The target was a 4-fold beta flower domain-containing protein from Campylobacterota, and the sequence used may represent only one domain of it. Its binding site combined loops with a strand and a short helical stretch near the end of the chain, presenting both charged and hydrophobic side chains. The binder was a nanobody of 116 residues.

Target sequence: MKLNFYDRNGTPYAYSEDGKTLYTFEGRPVAYIDVNDIYAFAGSHLGYFEEGSIWDHHGNMLLFTDMSRFGRGPLKPKRSLRSLKTLKTRKPLKKLKARRPIKPLKSRCWSASSPKEIFLGL

Starting nanobody: EVQLVESGGGLVQAGGSLRLFCAASGFTVSDYDIAWLRQAPGKRREWVALIYNNGVATYADSVKDRFTISRDNAKNTVSLQMNSLKPEDTAIYFCARIEYTGPPLWGQGTQVTVSS

Co-folded model of the target and the binder:
Amino acid sequence: MKLNFYDRNGTPYAYSEDGKTLYTFEGRPVAYIDVNDIYAFAGSHLGYFEEGSIWDHHGNMLLFTDMSRFGRGPLKPKRSLRSLKTLKTRKPLKKLKARRPIKPLKSRCWSASSPKEIFLGL
Amino acid sequence: EVQLVESGGGLVQAGGSLRLFCAASGFTVSDYDIAWLRQAPGKRREWVALIYNNGVATYADSVKDRFTISRDNAKNTVSLQMNSLKPEDTAIYFCARIEYTGPPLWGQGTQVTVSS
């Protein structure tokens, strides 16, 4: 399953070609999807993938896709076109997963964190 | 030992320029993605600029067209040229080596103060 992930400005941040691994358009493997959970390769839990969107630990939307459910979360902007994908770097091995947090209720707000801050551990 | 050390911070008047340096030891900067971040008092740390190992640079909207990240492989440093400085650019600036398998490697930071 091919997915493009867009930020609150409608700018594409990441993509997945298999519906499992997330890469930035600069070719960096930053996370993977395990059913409805988003993990860093280091094993930390980053958020949830539900209803075609990525939600943070406060129930706020971090990224959306073209499969995102209408009427859920904040008002989504027009999506920008993405030009080219840079060559992927080697995907790291998955480290032991952290315990999954209790899922919060989904809000109508955007995450206070940027995708770079969440996915790069900044 | 692997470490990053920032330098070049100081006091500058609004509209001025300043160049920060991030010196790496124990690893080669061109093998990694290196970022600059900043933290103003009472605010969250925010991403400023990132240079990928292939040399491609990207910037936060708040600094785009004013700041330039670059790398000097001979000196094993990454630098941040900051032009048209504003009081809101006042912060501690950190460099970080991005770790896709764990937490970033952080420097200790350098203070930049922009007076009006």

All structures and effects on binding described here were inferred by computation, and none was observed experimentally. Residues were numbered sequentially along each chain, without an antibody numbering scheme.

In the starting model, the nanobody's CDR1 and CDR2 loops met target E26 and R28. CDR3 reached from target R28 and V30 to P92, K95 and the terminal residues L120 to L122, while the framework touched target S113, K116 and L122. Each mutant was made from the best design so far, initially the starting nanobody, and compared with it.

## Mutant 1: position 53

The first substitution was N to Y at position 53 in CDR2, where the asparagine had formed a hydrogen bond with target R28. Predicted affinity was lower, and the mutant was set aside. The tyrosine lay against target R28 and T89 without that bond, and framework R44 lost its hydrogen bond to target S113. The added packing, including new contacts by binder W47 and T58, apparently did not repay these polar losses.

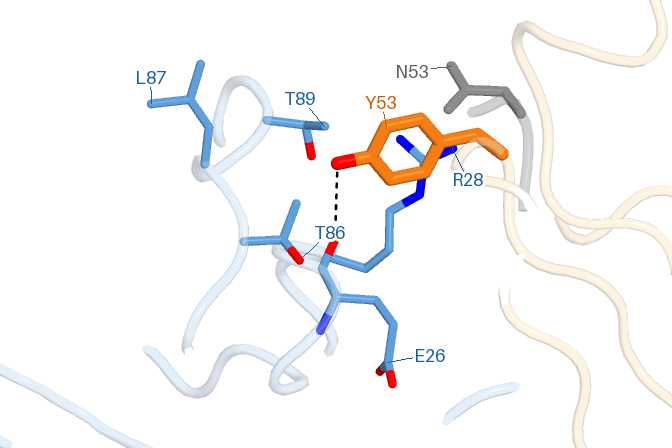
N to Y at position 53 near target E26, R28 and T89, with the old side chain gray, the new one orange and target residues blue. Throughout, dashed lines are the polar contacts of just the one model drawn; the description keeps to bonds found in a majority of the models.

## Mutant 2: positions 54 and 101

N to S at position 54 in CDR2 was paired with T to V at position 101 in CDR3. N54 had grazed target T86, while T101 had rested on target P92 and hydrogen-bonded through its backbone to K95. The pair was expected to reduce affinity and was dropped. S54 made no lasting contact, and V101 packed against target A42 and K95 without the backbone bond. Binder R44 and N53 also lost hydrogen bonds, suggesting a wider shift that could not be assigned to either substitution.

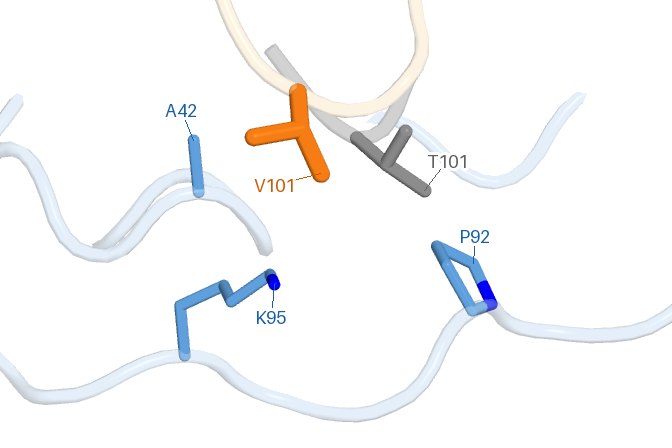
T to V at position 101, with target A42, P92 and K95.

## Mutant 3: positions 52 and 100

This mutant carried Y to N at position 52 in CDR2 and Y to N at position 100 in CDR3. Y52 had lain against target E26 and R28, hydrogen-bonding to E26, and Y100 had covered target R28, V30 and L120. Predicted affinity was far lower, and neither substitution was kept. No reliable binding arrangement emerged. Aromatic rings stack well against arginine, so removing both from around target R28 probably cost important packing.

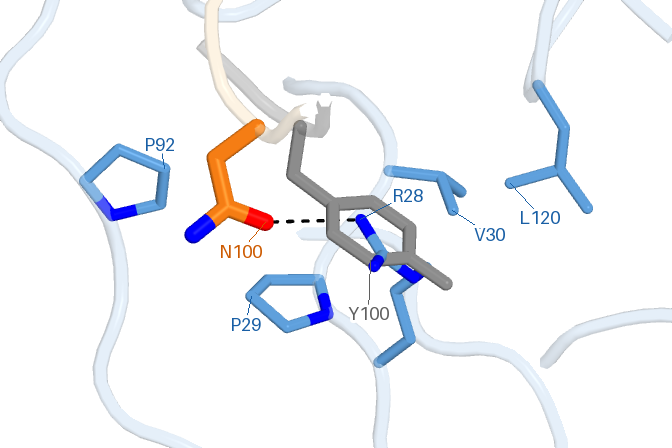
Y to N at position 100, with target R28, V30 and L120.

## Mutant 4: positions 52 and 53

Y to S at position 52 and N to P at position 53 replaced neighbours that both touched target R28, with Y52 also contacting E26. A large reduction in affinity was predicted, so the mutant was discarded. Its placement on the target was uncertain. Serine lacks the ring, and proline cannot donate a hydrogen bond and restricts the backbone; either could have been responsible.

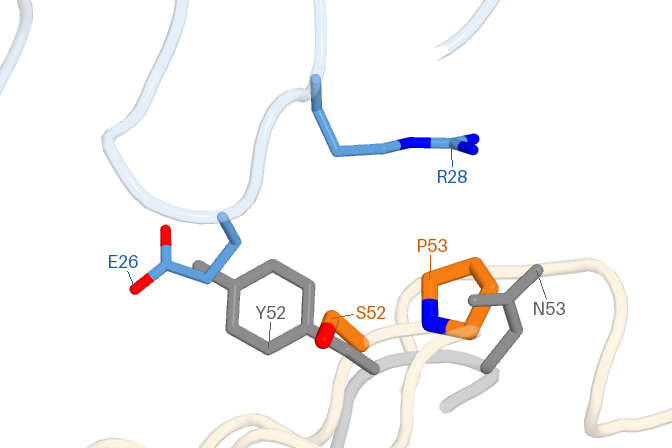
Y to S at position 52 and N to P at position 53, beside target E26 and R28.

## Mutant 5: positions 53 and 104

N to F at position 53 accompanied P to Q at position 104 in CDR3. N53 had hydrogen-bonded to target R28, and P104 had sat against target G121 and L122. Together they were expected to reduce affinity sharply and were not retained. The complex could not be modelled with confidence. Losing a polar partner for the arginine and a compact, nonpolar contact at the target's terminus may both have mattered.

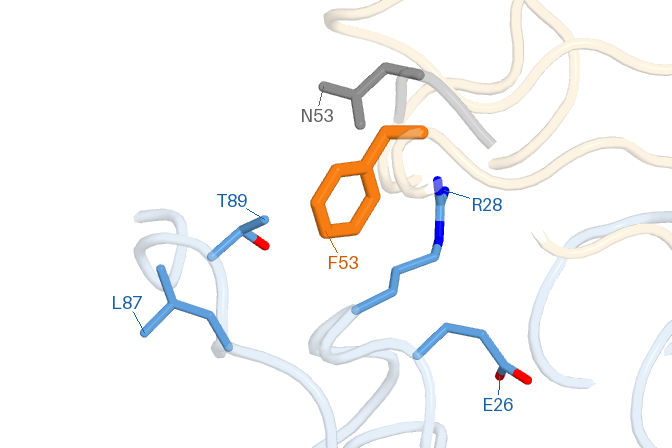
N to F at position 53, with target E26, R28 and T89.

## Mutant 6: positions 50 and 53

Within CDR2, L to G at position 50 was combined with N to H at position 53. L50 had only brushed target K116, whereas N53 had bonded to target R28. Predicted affinity fell steeply, leaving the starting design in place. With no dependable model, the cause remained open: glycine may have loosened the base of the loop, or histidine may have fitted the arginine poorly.

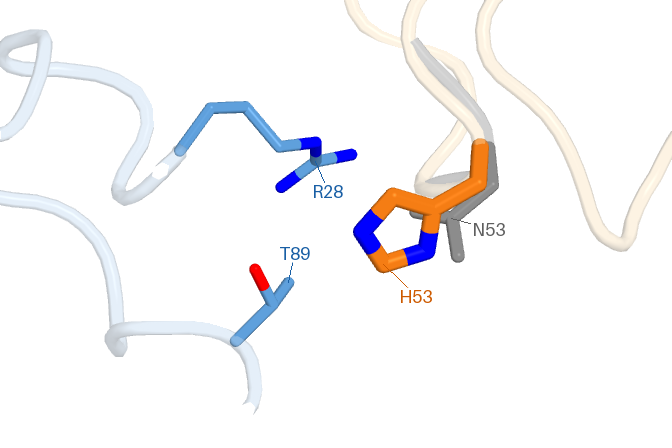
N to H at position 53, overlaid on the earlier design's pose near target R28 and T89.

## Mutant 7: positions 33 and 104

The substitutions were D to E at position 33 in CDR1 and P to I at position 104. D33 had formed a salt bridge with target R28, and P104 had contacted target G121 and L122. Predicted affinity was much lower, and the pair was rejected. No convincing arrangement was found, although charge was preserved at one position and hydrophobicity at the other, which pointed to side-chain shape or backbone geometry.

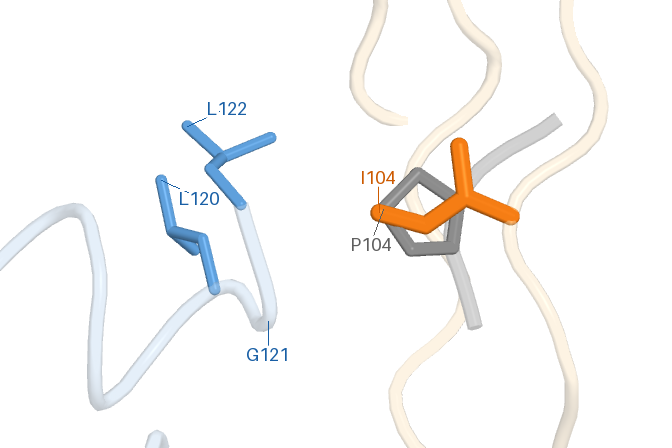
P to I at position 104, with target L120, G121 and L122.

## Mutant 8: position 33

D to E at position 33 was next made alone, lengthening the acid that had paired with target R28. This too was expected to reduce affinity greatly and was dropped. The binding arrangement was again unresolved. One extra methylene group probably misplaced the carboxylate, and this substitution could have accounted for the preceding result without the isoleucine.

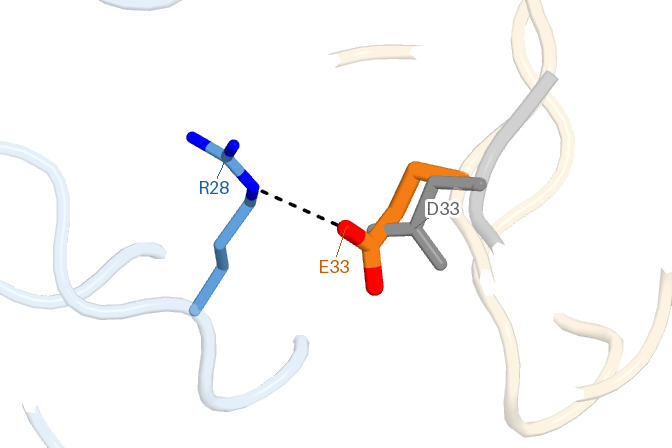
D to E at position 33, beside target R28.

## Mutant 9: position 100

Y to E at position 100 put an acid in place of the ring that had spanned target R28, V30 and L120. Predicted affinity was lower, and the tyrosine stayed. The mutant could not be placed reliably. Glutamate might attract the arginine, but it would be a poor cover for the hydrophobic valine and leucine.

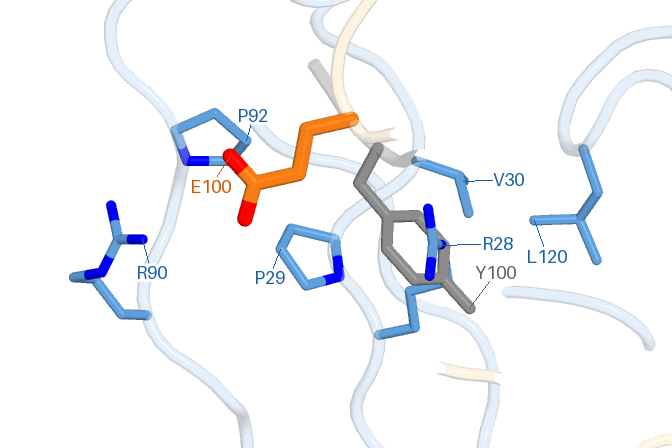
Y to E at position 100, with target R28, V30 and L120.

## Mutant 10: positions 56 and 57

V to I at position 56 and A to K at position 57 altered two CDR2 residues that had made no persistent contact with the target. The pair was expected to enhance affinity, and this mutant became the best design so far. I56 reached target T86, K57 made no lasting contact, and framework R44 gained packing and a hydrogen bond to the backbone of target A112. Isoleucine's extra reach was a plausible contributor, but the substitutions were not tested separately.

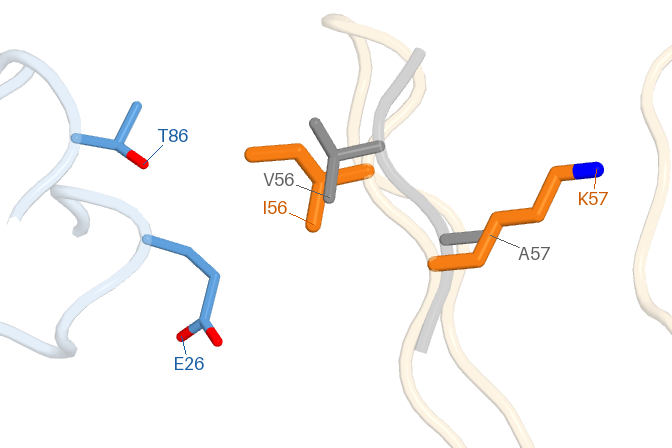
V to I at position 56 and A to K at position 57, with target E26 and T86.

## Mutant 11: positions 54 and 104

N to D at position 54 was made with P to Y at position 104. N54 had lightly touched target T86, and P104 had packed against target G121 and L122. Predicted affinity dropped greatly, so neither was carried forward. No trustworthy complex was obtained. The bulky tyrosine may have crowded the target's terminus, though an effect of the new charge could not be excluded.

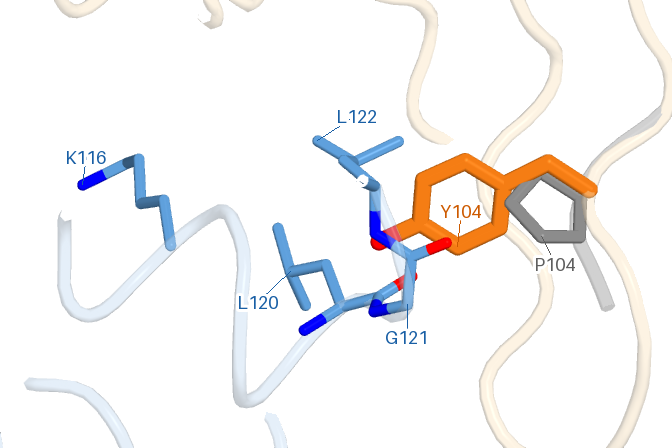
P to Y at position 104, overlaid on the earlier design's pose near target L120, G121 and L122.

## Mutant 12: position 52

Y to D at position 52 replaced the ring that had lain on target E26 and R28 and hydrogen-bonded to E26. Predicted affinity was far lower, and the substitution was discarded. The nanobody's position became uncertain. Lost aromatic packing was the likely cause, consistent with the earlier asparagine and serine mutants, and repulsion from target E26 may have added to it.

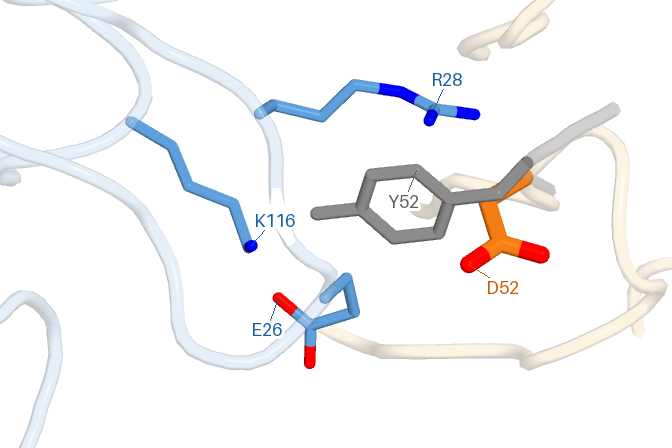
Y to D at position 52, with target E26, R28 and K116.

## Mutant 13: position 58

T to S at position 58 removed a methyl group from a CDR2 residue in marginal contact with target E26 and K116. Predicted affinity was essentially unchanged, and the threonine was kept. The serine still brushed target K116, while binder R44 no longer packed against target A112. The methyl group seemed to contribute little at this edge of the interface.

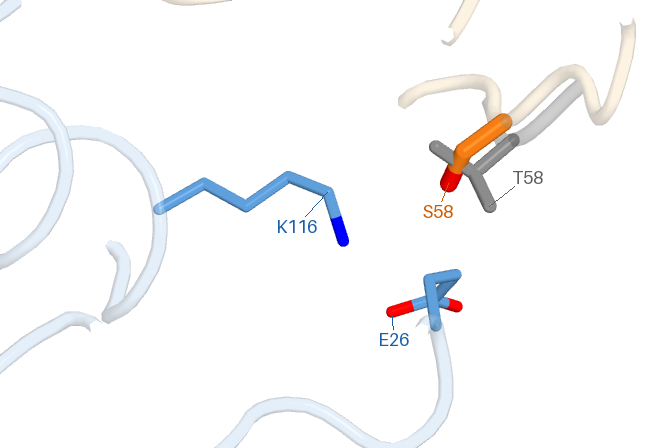
T to S at position 58, between target E26 and K116.

## Mutant 14: positions 99 and 101

In CDR3, E to D at position 99 was paired with T to S at position 101. E99 had lacked a stable target contact, while T101 had touched target P92 and bonded through its backbone to K95. Predicted affinity was much higher, making this the best design so far. S101 kept both interactions, and D99 made none that persisted, so the contacts did not explain the gain. The smaller side chains may have favored the bound shape of the loop, but neither could be credited alone.

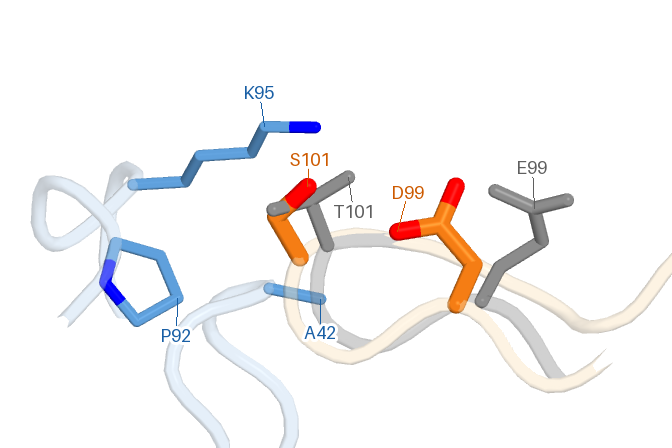
E to D at position 99 and T to S at position 101, with target A42, P92 and K95.

## Mutant 15: position 50

L to E at position 50 replaced a leucine that by this stage packed against target K116. The substitution was expected to enhance affinity and was added to the best design so far. E50 formed a salt bridge with K116, and framework R45 gained a hydrogen bond to the backbone of target G121. Pairing the lysine's charge probably helped outweigh two lost hydrogen bonds, from the binder's W47 backbone to target E117 and from binder Y52 to target E26.

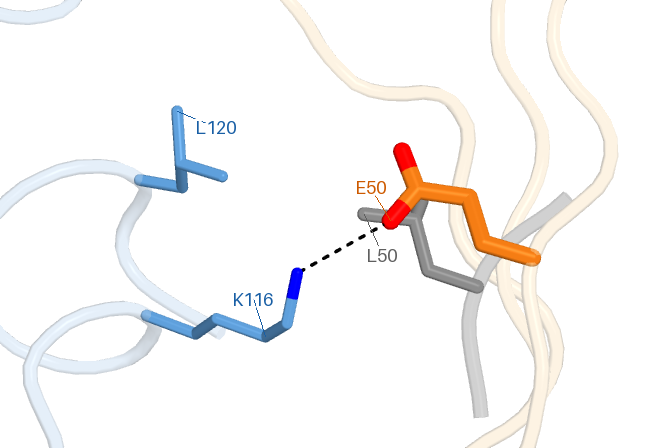
L to E at position 50, with target K116 and L120.

## Mutant 16: position 104

P to K at position 104 changed only the proline lying against target G121 and L122. A large loss of affinity was predicted, and the proline was retained. No binding arrangement could be assigned confidently. Together with the paired glutamine, isoleucine and tyrosine mutants, this suggested that proline's compact ring or backbone constraint mattered more than hydrophobicity alone.

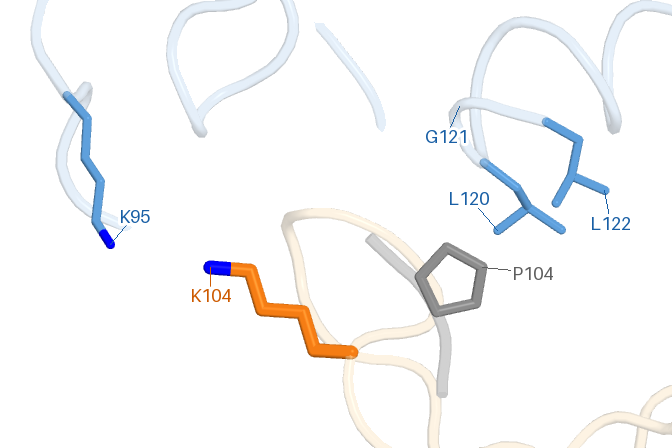
P to K at position 104, with target K95, G121 and L122.

## Mutant 17: positions 52 and 101

Y to E at position 52 was combined with S to D at position 101. Y52 had rested on target E26 and R28, and S101 on target P92. The combination was expected to reduce affinity severely and was set aside. The modelled complex was unreliable. Losing the ring again was a plausible explanation, leaving the effect of the aspartate unknown.

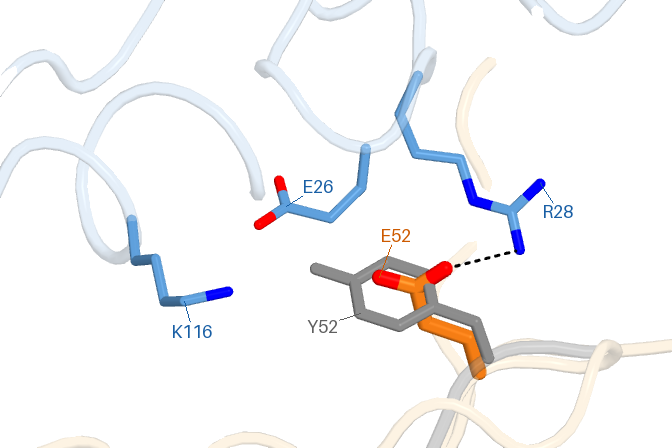
Y to E at position 52, with target E26, R28 and K116.

## Mutant 18: positions 33 and 100

D to Q at position 33 came with Y to D at position 100. D33 had packed and formed a salt bridge with target R28, while Y100 had covered target R28, V30 and L120. Predicted affinity was far lower, and both were rejected. No credible arrangement resulted. The new acid at position 100 apparently could not make up for losing both the original charge pair and the ring.

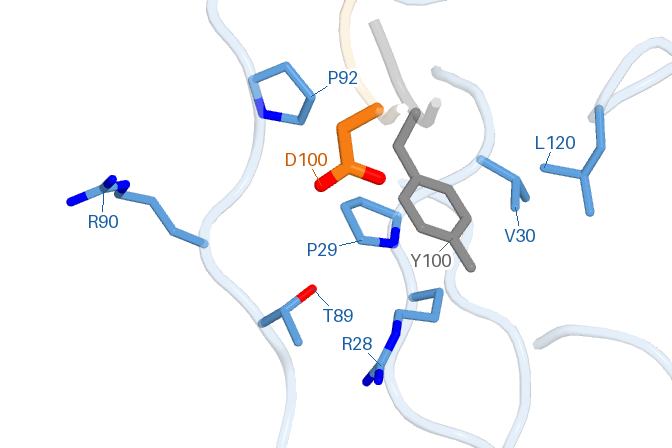
Y to D at position 100, overlaid on the earlier design's pose near target R28, V30 and L120.

## Mutant 19: positions 100 and 101

Y to A at position 100 was paired with S to T at position 101, restoring the original threonine. Y100 had contacted target R28, V30 and L120, and S101 had touched target P92. Predicted affinity declined sharply, and the mutant was not kept. A100 touched only target P92, while T101 packed there and made a backbone hydrogen bond to target K95. Binder Y52 and I98 gained contacts, but R44 and R45 lost hydrogen bonds. The missing ring probably mattered, although the threonine may have contributed.

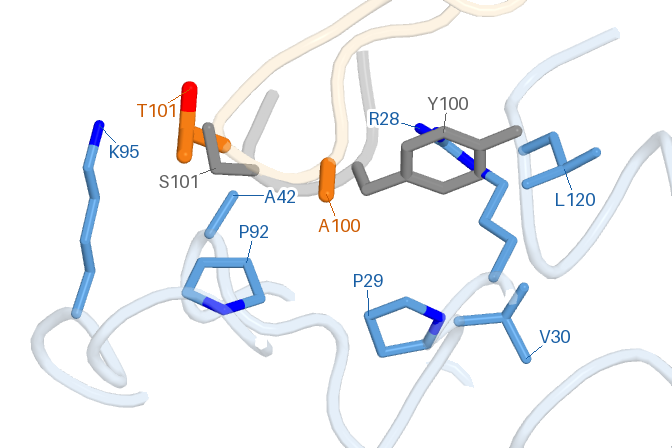
Y to A at position 100 and S to T at position 101, with target R28, V30, P92, K95 and L120.

## The final design and the preferences of the site

The best design overall was mutant 15, with a confidently modelled interface and a predicted affinity far higher than that of the start. It carried L to E at position 50, V to I at position 56, A to K at position 57, E to D at position 99 and T to S at position 101.

Final nanobody: EVQLVESGGGLVQAGGSLRLFCAASGFTVSDYDIAWLRQAPGKRREWVAEIYNNGIKTYADSVKDRFTISRDNAKNTVSLQMNSLKPEDTAIYFCARIDYSGPPLWGQGTQVTVSS

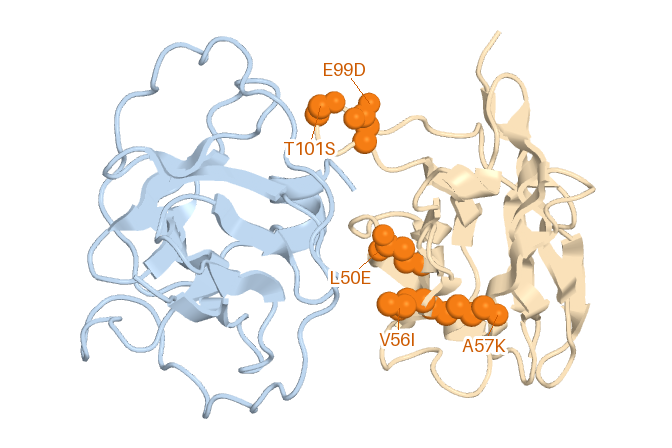
The whole final complex, with the target pale blue, the binder pale orange and side chains that differ from the start as orange spheres.

The predictions favored surrounding target R28 with a short acid at binder position 33, a small hydrogen-bonding amide at 53, and tyrosines at 52 and 100, the latter also covering target V30 and L120. At the target's terminus they favored proline at 104, alongside the untested hydrophobic residues L37, I98 and W106 around target L122. Target K116 was best met by glutamate at 50 next to binder W47, and framework R44 and R45 supplied polar contacts nearby. I56 with K57, and D99 with S101, were favored as pairs, while position 58 tolerated serine or threonine.

The predictions argued against lengthening the acid at 33, enlarging the residue at 53, replacing the proline at 104, or exchanging either tyrosine for a small or acidic residue. Added negative charge was favored opposite target K116, but not at the expense of the aromatic packing around target R28.